# A nanobody against zinc finger CCCH domain-containing protein 7A-like

The target was a sequence from tetrapod zinc finger CCCH domain-containing protein 7A-like isoform X1.

Target sequence: MSSVSEERRKRQQSIKEGLQFIQSPLSYPGTQEQYAVYLRALVRNLFNEGNDVYRECDWNSSISQYTEALNIADYAKSEEILIHKEIIEKLLINRIACYSIMVSF

Starting nanobody, numbered sequentially along the chain: EVQLVESGGGLVQPGGSLRLSCAASGVTLSDNTVGWFRQAPGKGREFVATHRRVKSSVRTNYADSVKGRFTISRDNAGNSVYLQMNSLRAEDTAVYYCLFLIFPDPDVVPAEYYWGQGTQVTVSS

Predicted structure:
Amino acid sequence: MSSVSEERRKRQQSIKEGLQFIQSPLSYPGTQEQYAVYLRALVRNLFNEGNDVYRECDWNSSISQYTEALNIADYAKSEEILIHKEIIEKLLINRIACYSIMVSF
Amino acid sequence: EVQLVESGGGLVQPGGSLRLSCAASGVTLSDNTVGWFRQAPGKGREFVATHRRVKSSVRTNYADSVKGRFTISRDNAGNSVYLQMNSLRAEDTAVYYCLFLIFPDPDVVPAEYYWGQGTQVTVSS
């Protein structure tokens, strides 16, 4: 069994749990700084999953992952938590790359 | 200059087999993504299969419609990609294209990409 497959499954589960939490009425039980770490990790996980899906040539799903990451970044701003500008720029660039390759048909 | 040259298409009876080849020049396959797409008349180009390496592991993916019948493989020494197609059906009739994606930066997916010219596969009685 490859540890890469297990690591990806853990990432996918973390994404699912994170998105379910954000959509729930529950308050985060930790500090503001702990919540910032939580949201930044969620954005990074969505970015990495989007990249893996892109490499599998499922560009529609990749767009969905990047778009969800950008939505989380907007949500984090409403909680006064800033997602690093570098990853936001990469999300935008990579989403454009998905559109670009899809129109090259 | 990067060139991808497909071969191995043709006319085959239902239930038959074909092996498609895609020879790359001007670029090394290495750990990049290679894949096959197909386009039937009047339809868009659809995903068939991908082959990529992730660290020391190989990852392959297939469209549901071809799982168990088609096998993608690569030969890095020969700089080539193959698609073994078994148990062919009329609905497999299409022009088959190979795709080569190059990722110079692991965090940046705006990859250089190259399409082959296509090879016709016709499954007919």

Every structure and binding effect described here is a computational prediction rather than a measurement.

## CDR loops beside target Tyr54, Arg55 and Ala97

The bottom line on the first design, with binder substitutions K55G, L101M and Y113H, was essentially unchanged predicted binding. Binder position 55 had no steady contact as either lysine or glycine. Met101 lay against target Trp59, whereas leucine had met Cys57, and His113 kept the tyrosine's contact with target Ile101 but not Ser104. Binder Arg52 lost its salt bridge to target Asp52 but also escaped the like charge of Arg8, so gains and losses may have cancelled. The starting nanobody remained the parent, the best design so far.

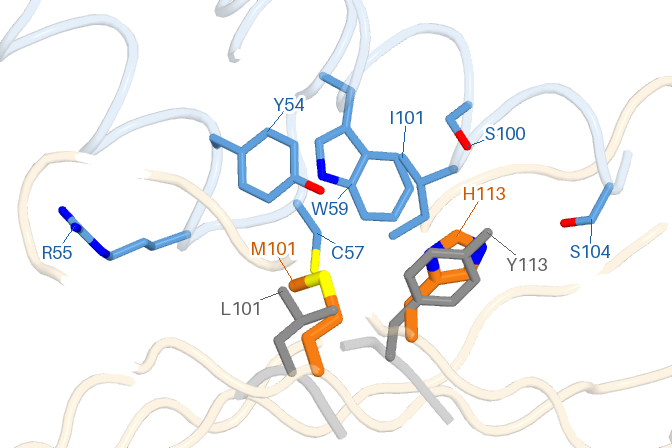
L101M and Y113H near target Tyr54, Trp59 and Ile101, with old side chains gray, new ones orange and target residues blue. Throughout, dashed lines are the polar contacts of just the one model drawn; the text follows the consensus of the predictions, so the two can differ.

With T33K, S57R and P106D, predicted binding came out weaker than for the parent, and the design could not be placed reliably on the target. In the parent, binder Thr33 and the Pro106 backbone had hydrogen-bonded to target Arg55, and binder Ser57 to target Ser2. A long, positive lysine may have suited the surroundings of Arg55 poorly, but its effect was not isolated.

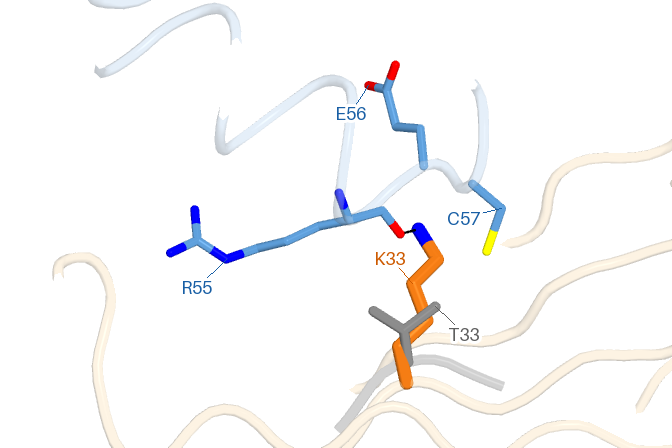
T33K beside target Arg55, Glu56 and Cys57.

The computed verdict on P110G in the binder was a large improvement. Glycine gave up the proline's contact with target Ala97, yet nearby binder Asp107 gained packing against target Phe47 and a backbone hydrogen bond to Asn94. Proline restricts the backbone and glycine frees it, so CDR3 probably settled into a better fit. This design became the parent.

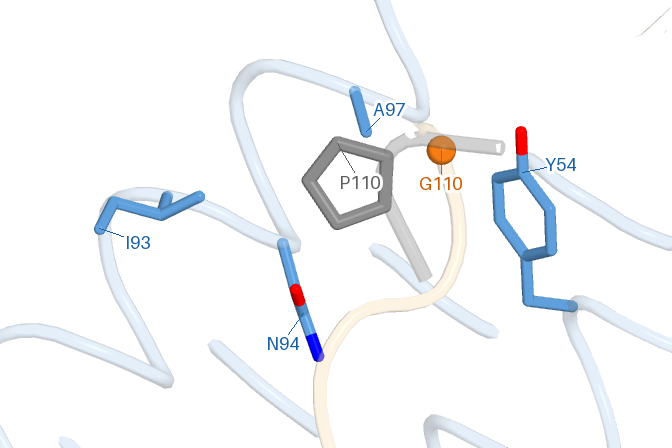
P110G near target Tyr54, Asn94 and Ala97.

Predicted engagement of the target by the R59S, L101M and Y113Q design intensified. Ser59 removed a positive charge from the vicinity of target Arg8. Met101 rested on target Arg55, which leucine had only grazed, and Gln113 hydrogen-bonded to target Tyr54 while keeping the contact with Ile101. The backbones of binder Pro106 and Val108 gained hydrogen bonds to target Asn51 and Arg55, respectively, although binder Phe103 left target Tyr54 and binder Trp115 lost its bond to target Ser104. Reduced repulsion and better polar pairing could each have helped. All three substitutions were carried forward.

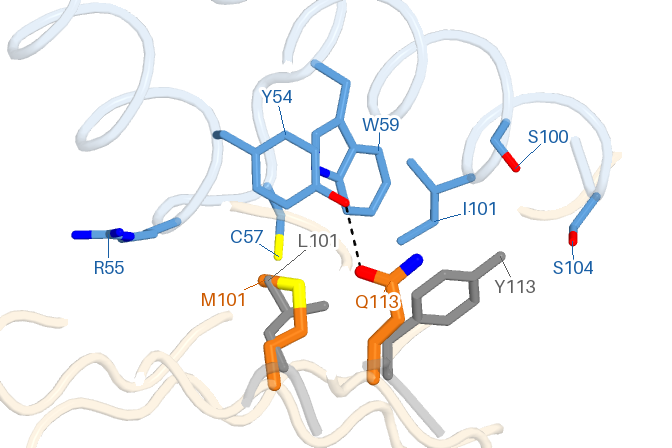
L101M and Y113Q near target Tyr54, Arg55 and Ile101.

For I102V, P106D and Q113K, the bottom line was much poorer predicted binding. Binder position 102 stayed out of steady contact, and Asp106 retained the proline's backbone bonds to target Asn51 and Arg55. Lys113 still touched target Ile101 but lacked the glutamine's hydrogen bond to Tyr54, a residue that binder Phe103 now reached again. The lost bond or a less rigid loop may have mattered, though the contacts hardly explained so large a decline.

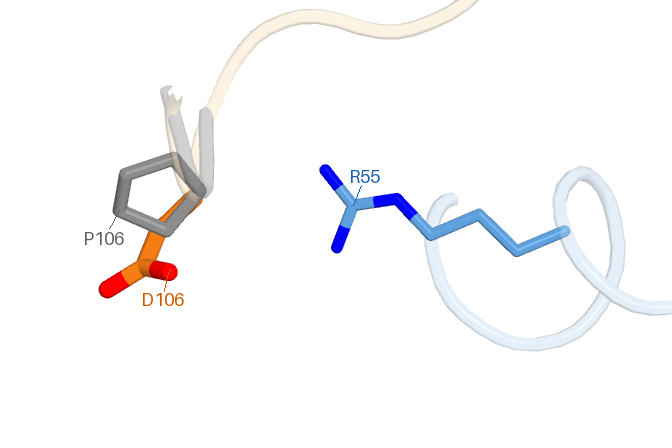
P106D beside target Arg55.

With F103L alone, modelled binding came out far weaker than for the parent. Leucine still lay against target Arg55, but binder Val108 lost its backbone bond to that arginine, and binder Leu99 parted from target Trp59. An aromatic face can stack on arginine's flat, charged end, which leucine cannot imitate, and the ring may also have braced the loop.

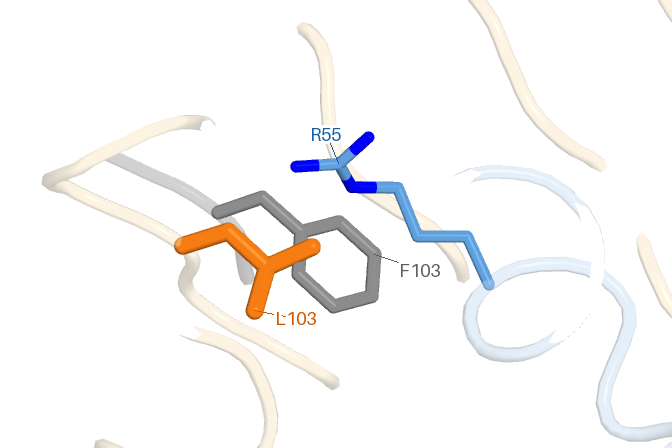
F103L beside target Arg55.

## The CDR3 tip and the CDR2 flank

The predicted verdict on T33D, M101D and D107N was sharply worsened binding, with no dependable model of the complex. In the parent, binder Thr33 and Met101 had lain against target Arg55, while binder Asp107 had formed salt bridges with target Arg44 and Lys90. Asparagine removed the charge those bridges needed, and Asp101 put a charge in place of a nonpolar side chain. Either could have been costly.

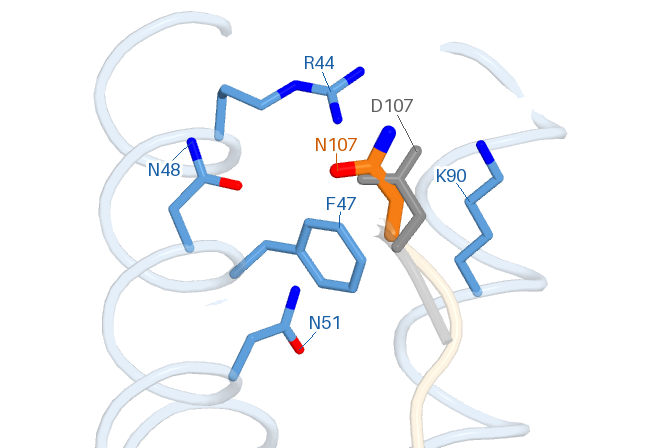
D107N near target Arg44, Phe47 and Lys90.

Modelled engagement by the S57N and F103W design strengthened. Binder Ser57 had hydrogen-bonded to the backbone of target Met1, whereas asparagine bonded to Ser5, within a helix. Trp103 offered target Arg55 a broader aromatic face than phenylalanine had. Binder Arg52 also gained a hydrogen bond to the backbone of target Asp52, and Met101 moved from target Arg55 to Trp59. The pair entered the parent together, their separate contributions unresolved.

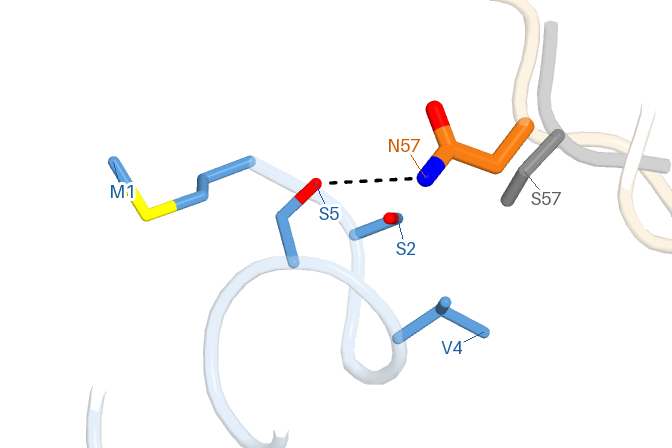
S57N near target Met1, Ser2 and Ser5.

The bottom line on D105Y was poorer predicted binding. Aspartate and tyrosine alike only brushed target Arg55, so the added ring found no real partner. Binder Pro106 lost its backbone bond to target Asn51, and Met101 shifted from target Trp59 to Arg55. The aspartate may have acted indirectly, through loop shape or a loose attraction to the arginine.

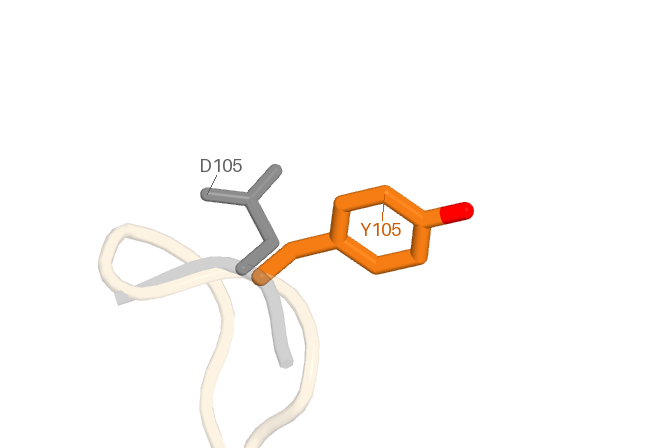
D105Y, with no target residue close enough to be drawn.

With N57S, W103F and V109T, computed binding came out much weaker than for the parent. Ser57 lost the bond to target Ser5, and Phe103 touched target Tyr54 as well as Arg55. Thr109 hydrogen-bonded to target Asn94 but gave up the valine's packing against Asn51, Tyr54 and Asn94. Binder Val108 moved onto part of that surface, while binder Arg52 loosened its hold on target Asp52. A polar bond may have been poor compensation for nonpolar packing, although the two reversions complicated the comparison.

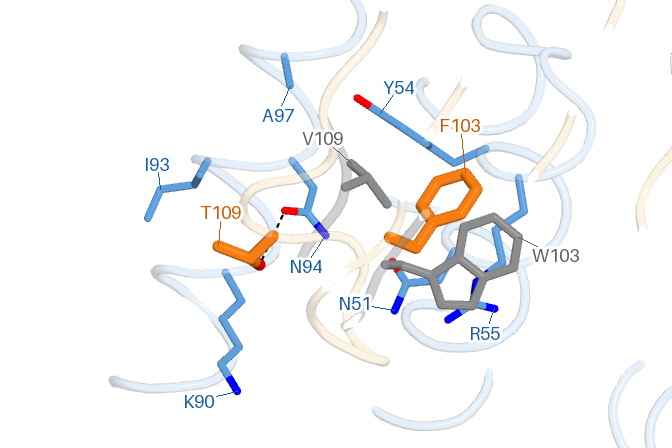
V109T and W103F near target Asn51, Tyr54, Arg55 and Asn94.

For T33I and D107P, the computed verdict was far worse binding, and the binder's position became uncertain. Isoleucine lacked the hydroxyl with which Thr33 could bond to the backbone of target Arg55. Proline could not replace the salt bridges from Asp107 to target Arg44 and Lys90, and may also have distorted the loop.

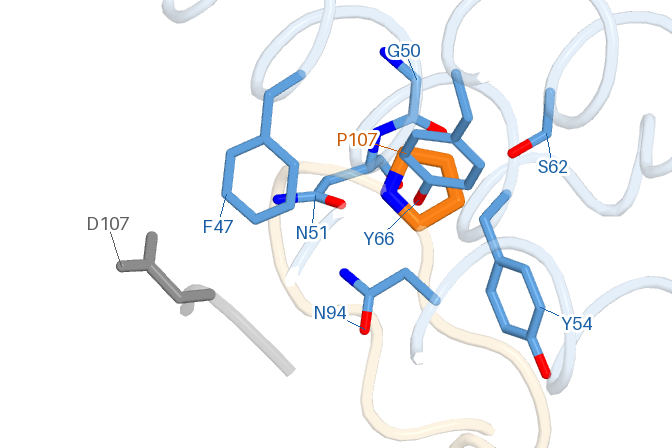
D107P near target Phe47, Asn51 and Asn94, with the variant laid onto the parent's pose.

Predicted engagement by the N57S, W103F and Q113H design waned. Ser57 again had no steady partner, and Phe103 again met target Tyr54 and Arg55. His113 lay against target Ile101 without the glutamine's hydrogen bond to Tyr54. Binder Arg52 lost its bond to the target Asp52 backbone, Pro106 its bond to target Asn51, and Trp115 its contact with target Ile101. The decline was milder than when V109T accompanied the same reversions, suggesting that Val109 was the harder residue to replace.

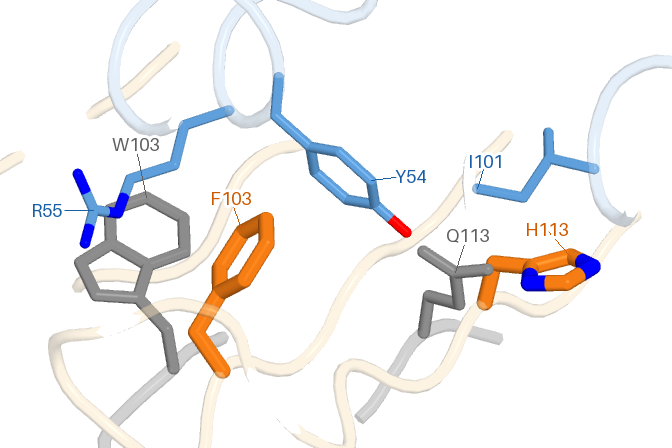
W103F and Q113H near target Tyr54, Arg55 and Ile101.

## Charged partners and the patch around target Asn94

For D107W and Q113L, the bottom line was much poorer modelled binding. Trp107 preserved the packing against target Phe47 and Lys90 and the backbone bond to Asn94, but not the salt bridges to Arg44 and Lys90. Leu113 exchanged the hydrogen bond to target Tyr54 for contact with Ile101, and binder Pro106 lost its bond to target Asn51. Hydrophobic contact apparently could not stand in for these polar pairings.

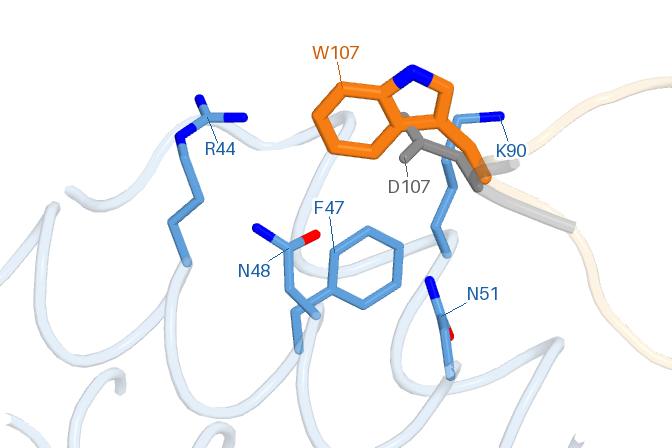
D107W near target Arg44, Phe47 and Lys90.

With L99V, V109L and G110L, predicted binding came out far weaker than for the parent, and no trustworthy arrangement emerged. Valine shortened the side chain that had reached target Trp59. The leucines added bulk where binder Val109 had fitted against target Asn51, Tyr54 and Asn94, and where Gly110 had skimmed Tyr54 and Ala97. Crowding or lost flexibility was a plausible cause.

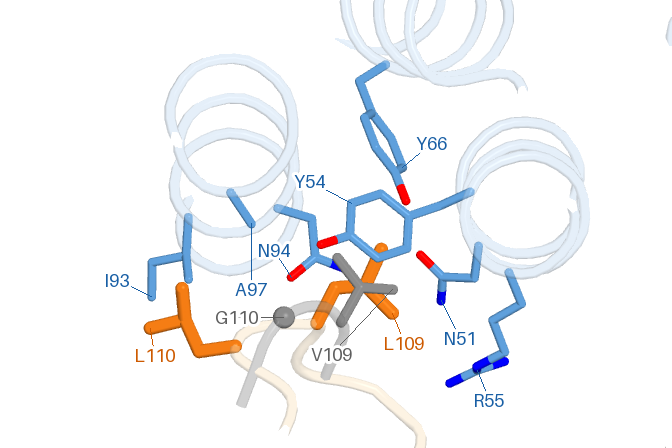
V109L and G110L near target Tyr54, Asn94 and Ala97.

The modelled verdict on R52L was worsened binding. Binder Arg52 had formed salt bridges with target Asp52 and Glu56, bonded to the Asp52 backbone and lain against Arg55. Leucine made only glancing contact with Arg55 and Glu56, and binder Met101 shifted from target Trp59 to Arg55. The arginine's attractions evidently outweighed its proximity to the positive target Arg8.

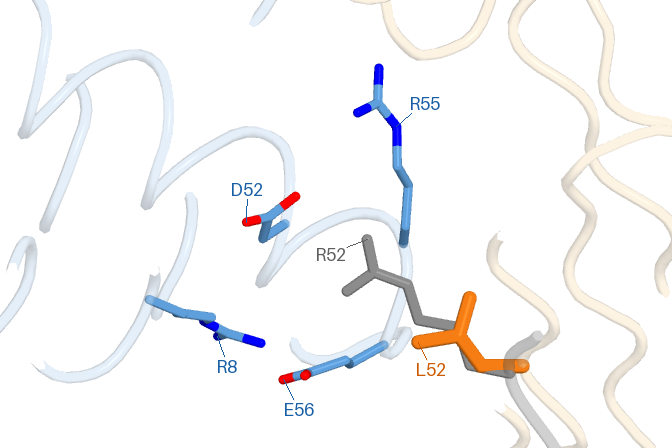
R52L near target Arg8, Asp52, Arg55 and Glu56.

Computed engagement by the P106D, D107E and V109E design fell steeply, leaving its placement unresolved. Glu107 kept the charge that had paired with target Arg44 and Lys90, but on a longer side chain. Asp106 removed the proline's constraint beside target Arg55, and Glu109 put a charge where valine had met target Tyr54. The clustered acids may also have repelled one another.

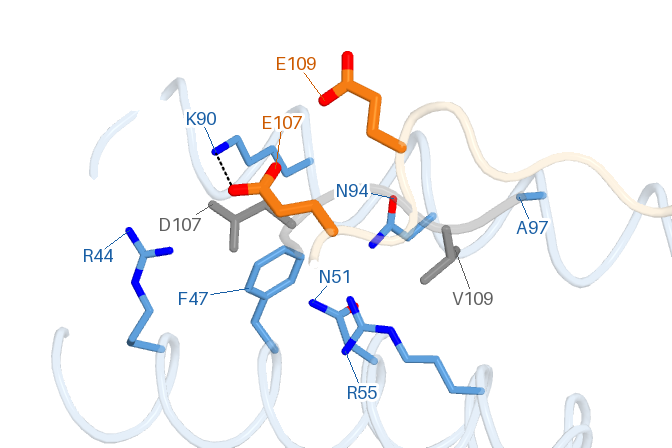
D107E and V109E near target Arg44, Lys90 and Asn94.

The bottom line on R52H and D107L was far poorer predicted binding. His52 stayed against target Arg55 but lost the arginine's links to Asp52 and Glu56. Leu107, like tryptophan before it, kept the packing and the backbone bond to target Asn94 without the salt bridges, and binder Pro106 again lost its bond to target Asn51. The larger decline than with R52L alone was consistent with a role for the charge of Asp107.

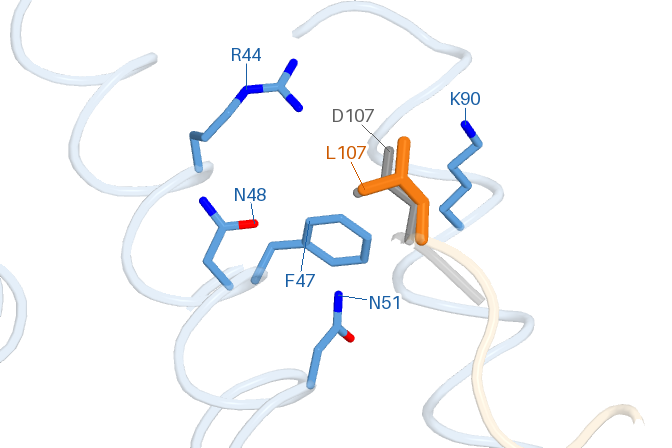
D107L near target Arg44, Phe47 and Lys90.

With T33W, W103Q and V109I, expected binding came out much weaker than for the parent, and the complex could not be modelled with confidence. Trp33 put a bulky ring where threonine had bonded to the target Arg55 backbone, Gln103 removed the aromatic cover from that arginine, and Ile109 enlarged the side chain facing target Tyr54. The result of F103L made the lost ring a reasonable suspect, though not the only one.

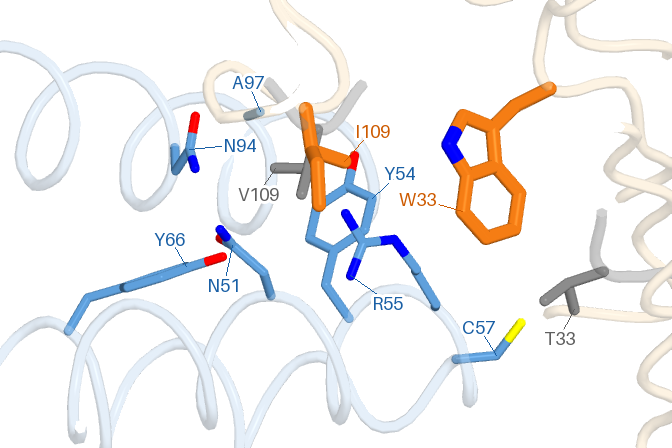
V109I and T33W near target Tyr54, Arg55 and Asn94.

## The interface as a whole

The best design carried S57N, R59S, L101M, F103W, P110G and Y113Q. Its interface was modelled with confidence, and its predicted binding far exceeded that of the starting nanobody.

Final sequence: EVQLVESGGGLVQPGGSLRLSCAASGVTLSDNTVGWFRQAPGKGREFVATHRRVKSNVSTNYADSVKGRFTISRDNAGNSVYLQMNSLRAEDTAVYYCLFMIWPDPDVVGAEQYWGQGTQVTVSS

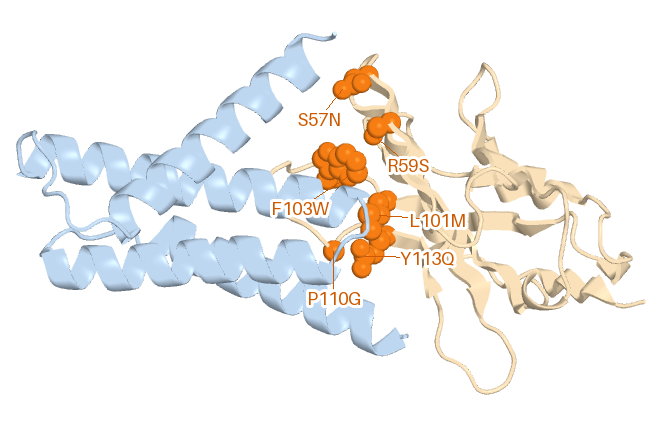
The final complex, with the target pale blue, the binder pale orange and side chains that differ from the start as orange spheres.

The predictions favored a binder built around target Arg55, with an aromatic ring at binder position 103 and hydrogen bonds from Thr33 and the backbones of Pro106 and Val108. On either side they favored complementary charges: binder Arg52 for target Asp52 and Glu56, and binder Asp107 for target Arg44 and Lys90. Nonpolar contact came from binder Val109 against target Tyr54, from Leu99 and Met101 against target Trp59, and from framework Phe37 and Trp115 against target Phe105. Neutral amides at binder positions 57 and 113 paired with target Ser5 and Tyr54, and a flexible glycine at 110 gave the clearest gain from a single substitution.

The predictions argued against leucine at binder position 52 or 103 and tyrosine at 105, each tested alone. They also disfavored every design that replaced binder Thr33, Pro106, Asp107 or Val109, although those substitutions always came with others, leaving their individual costs uncertain.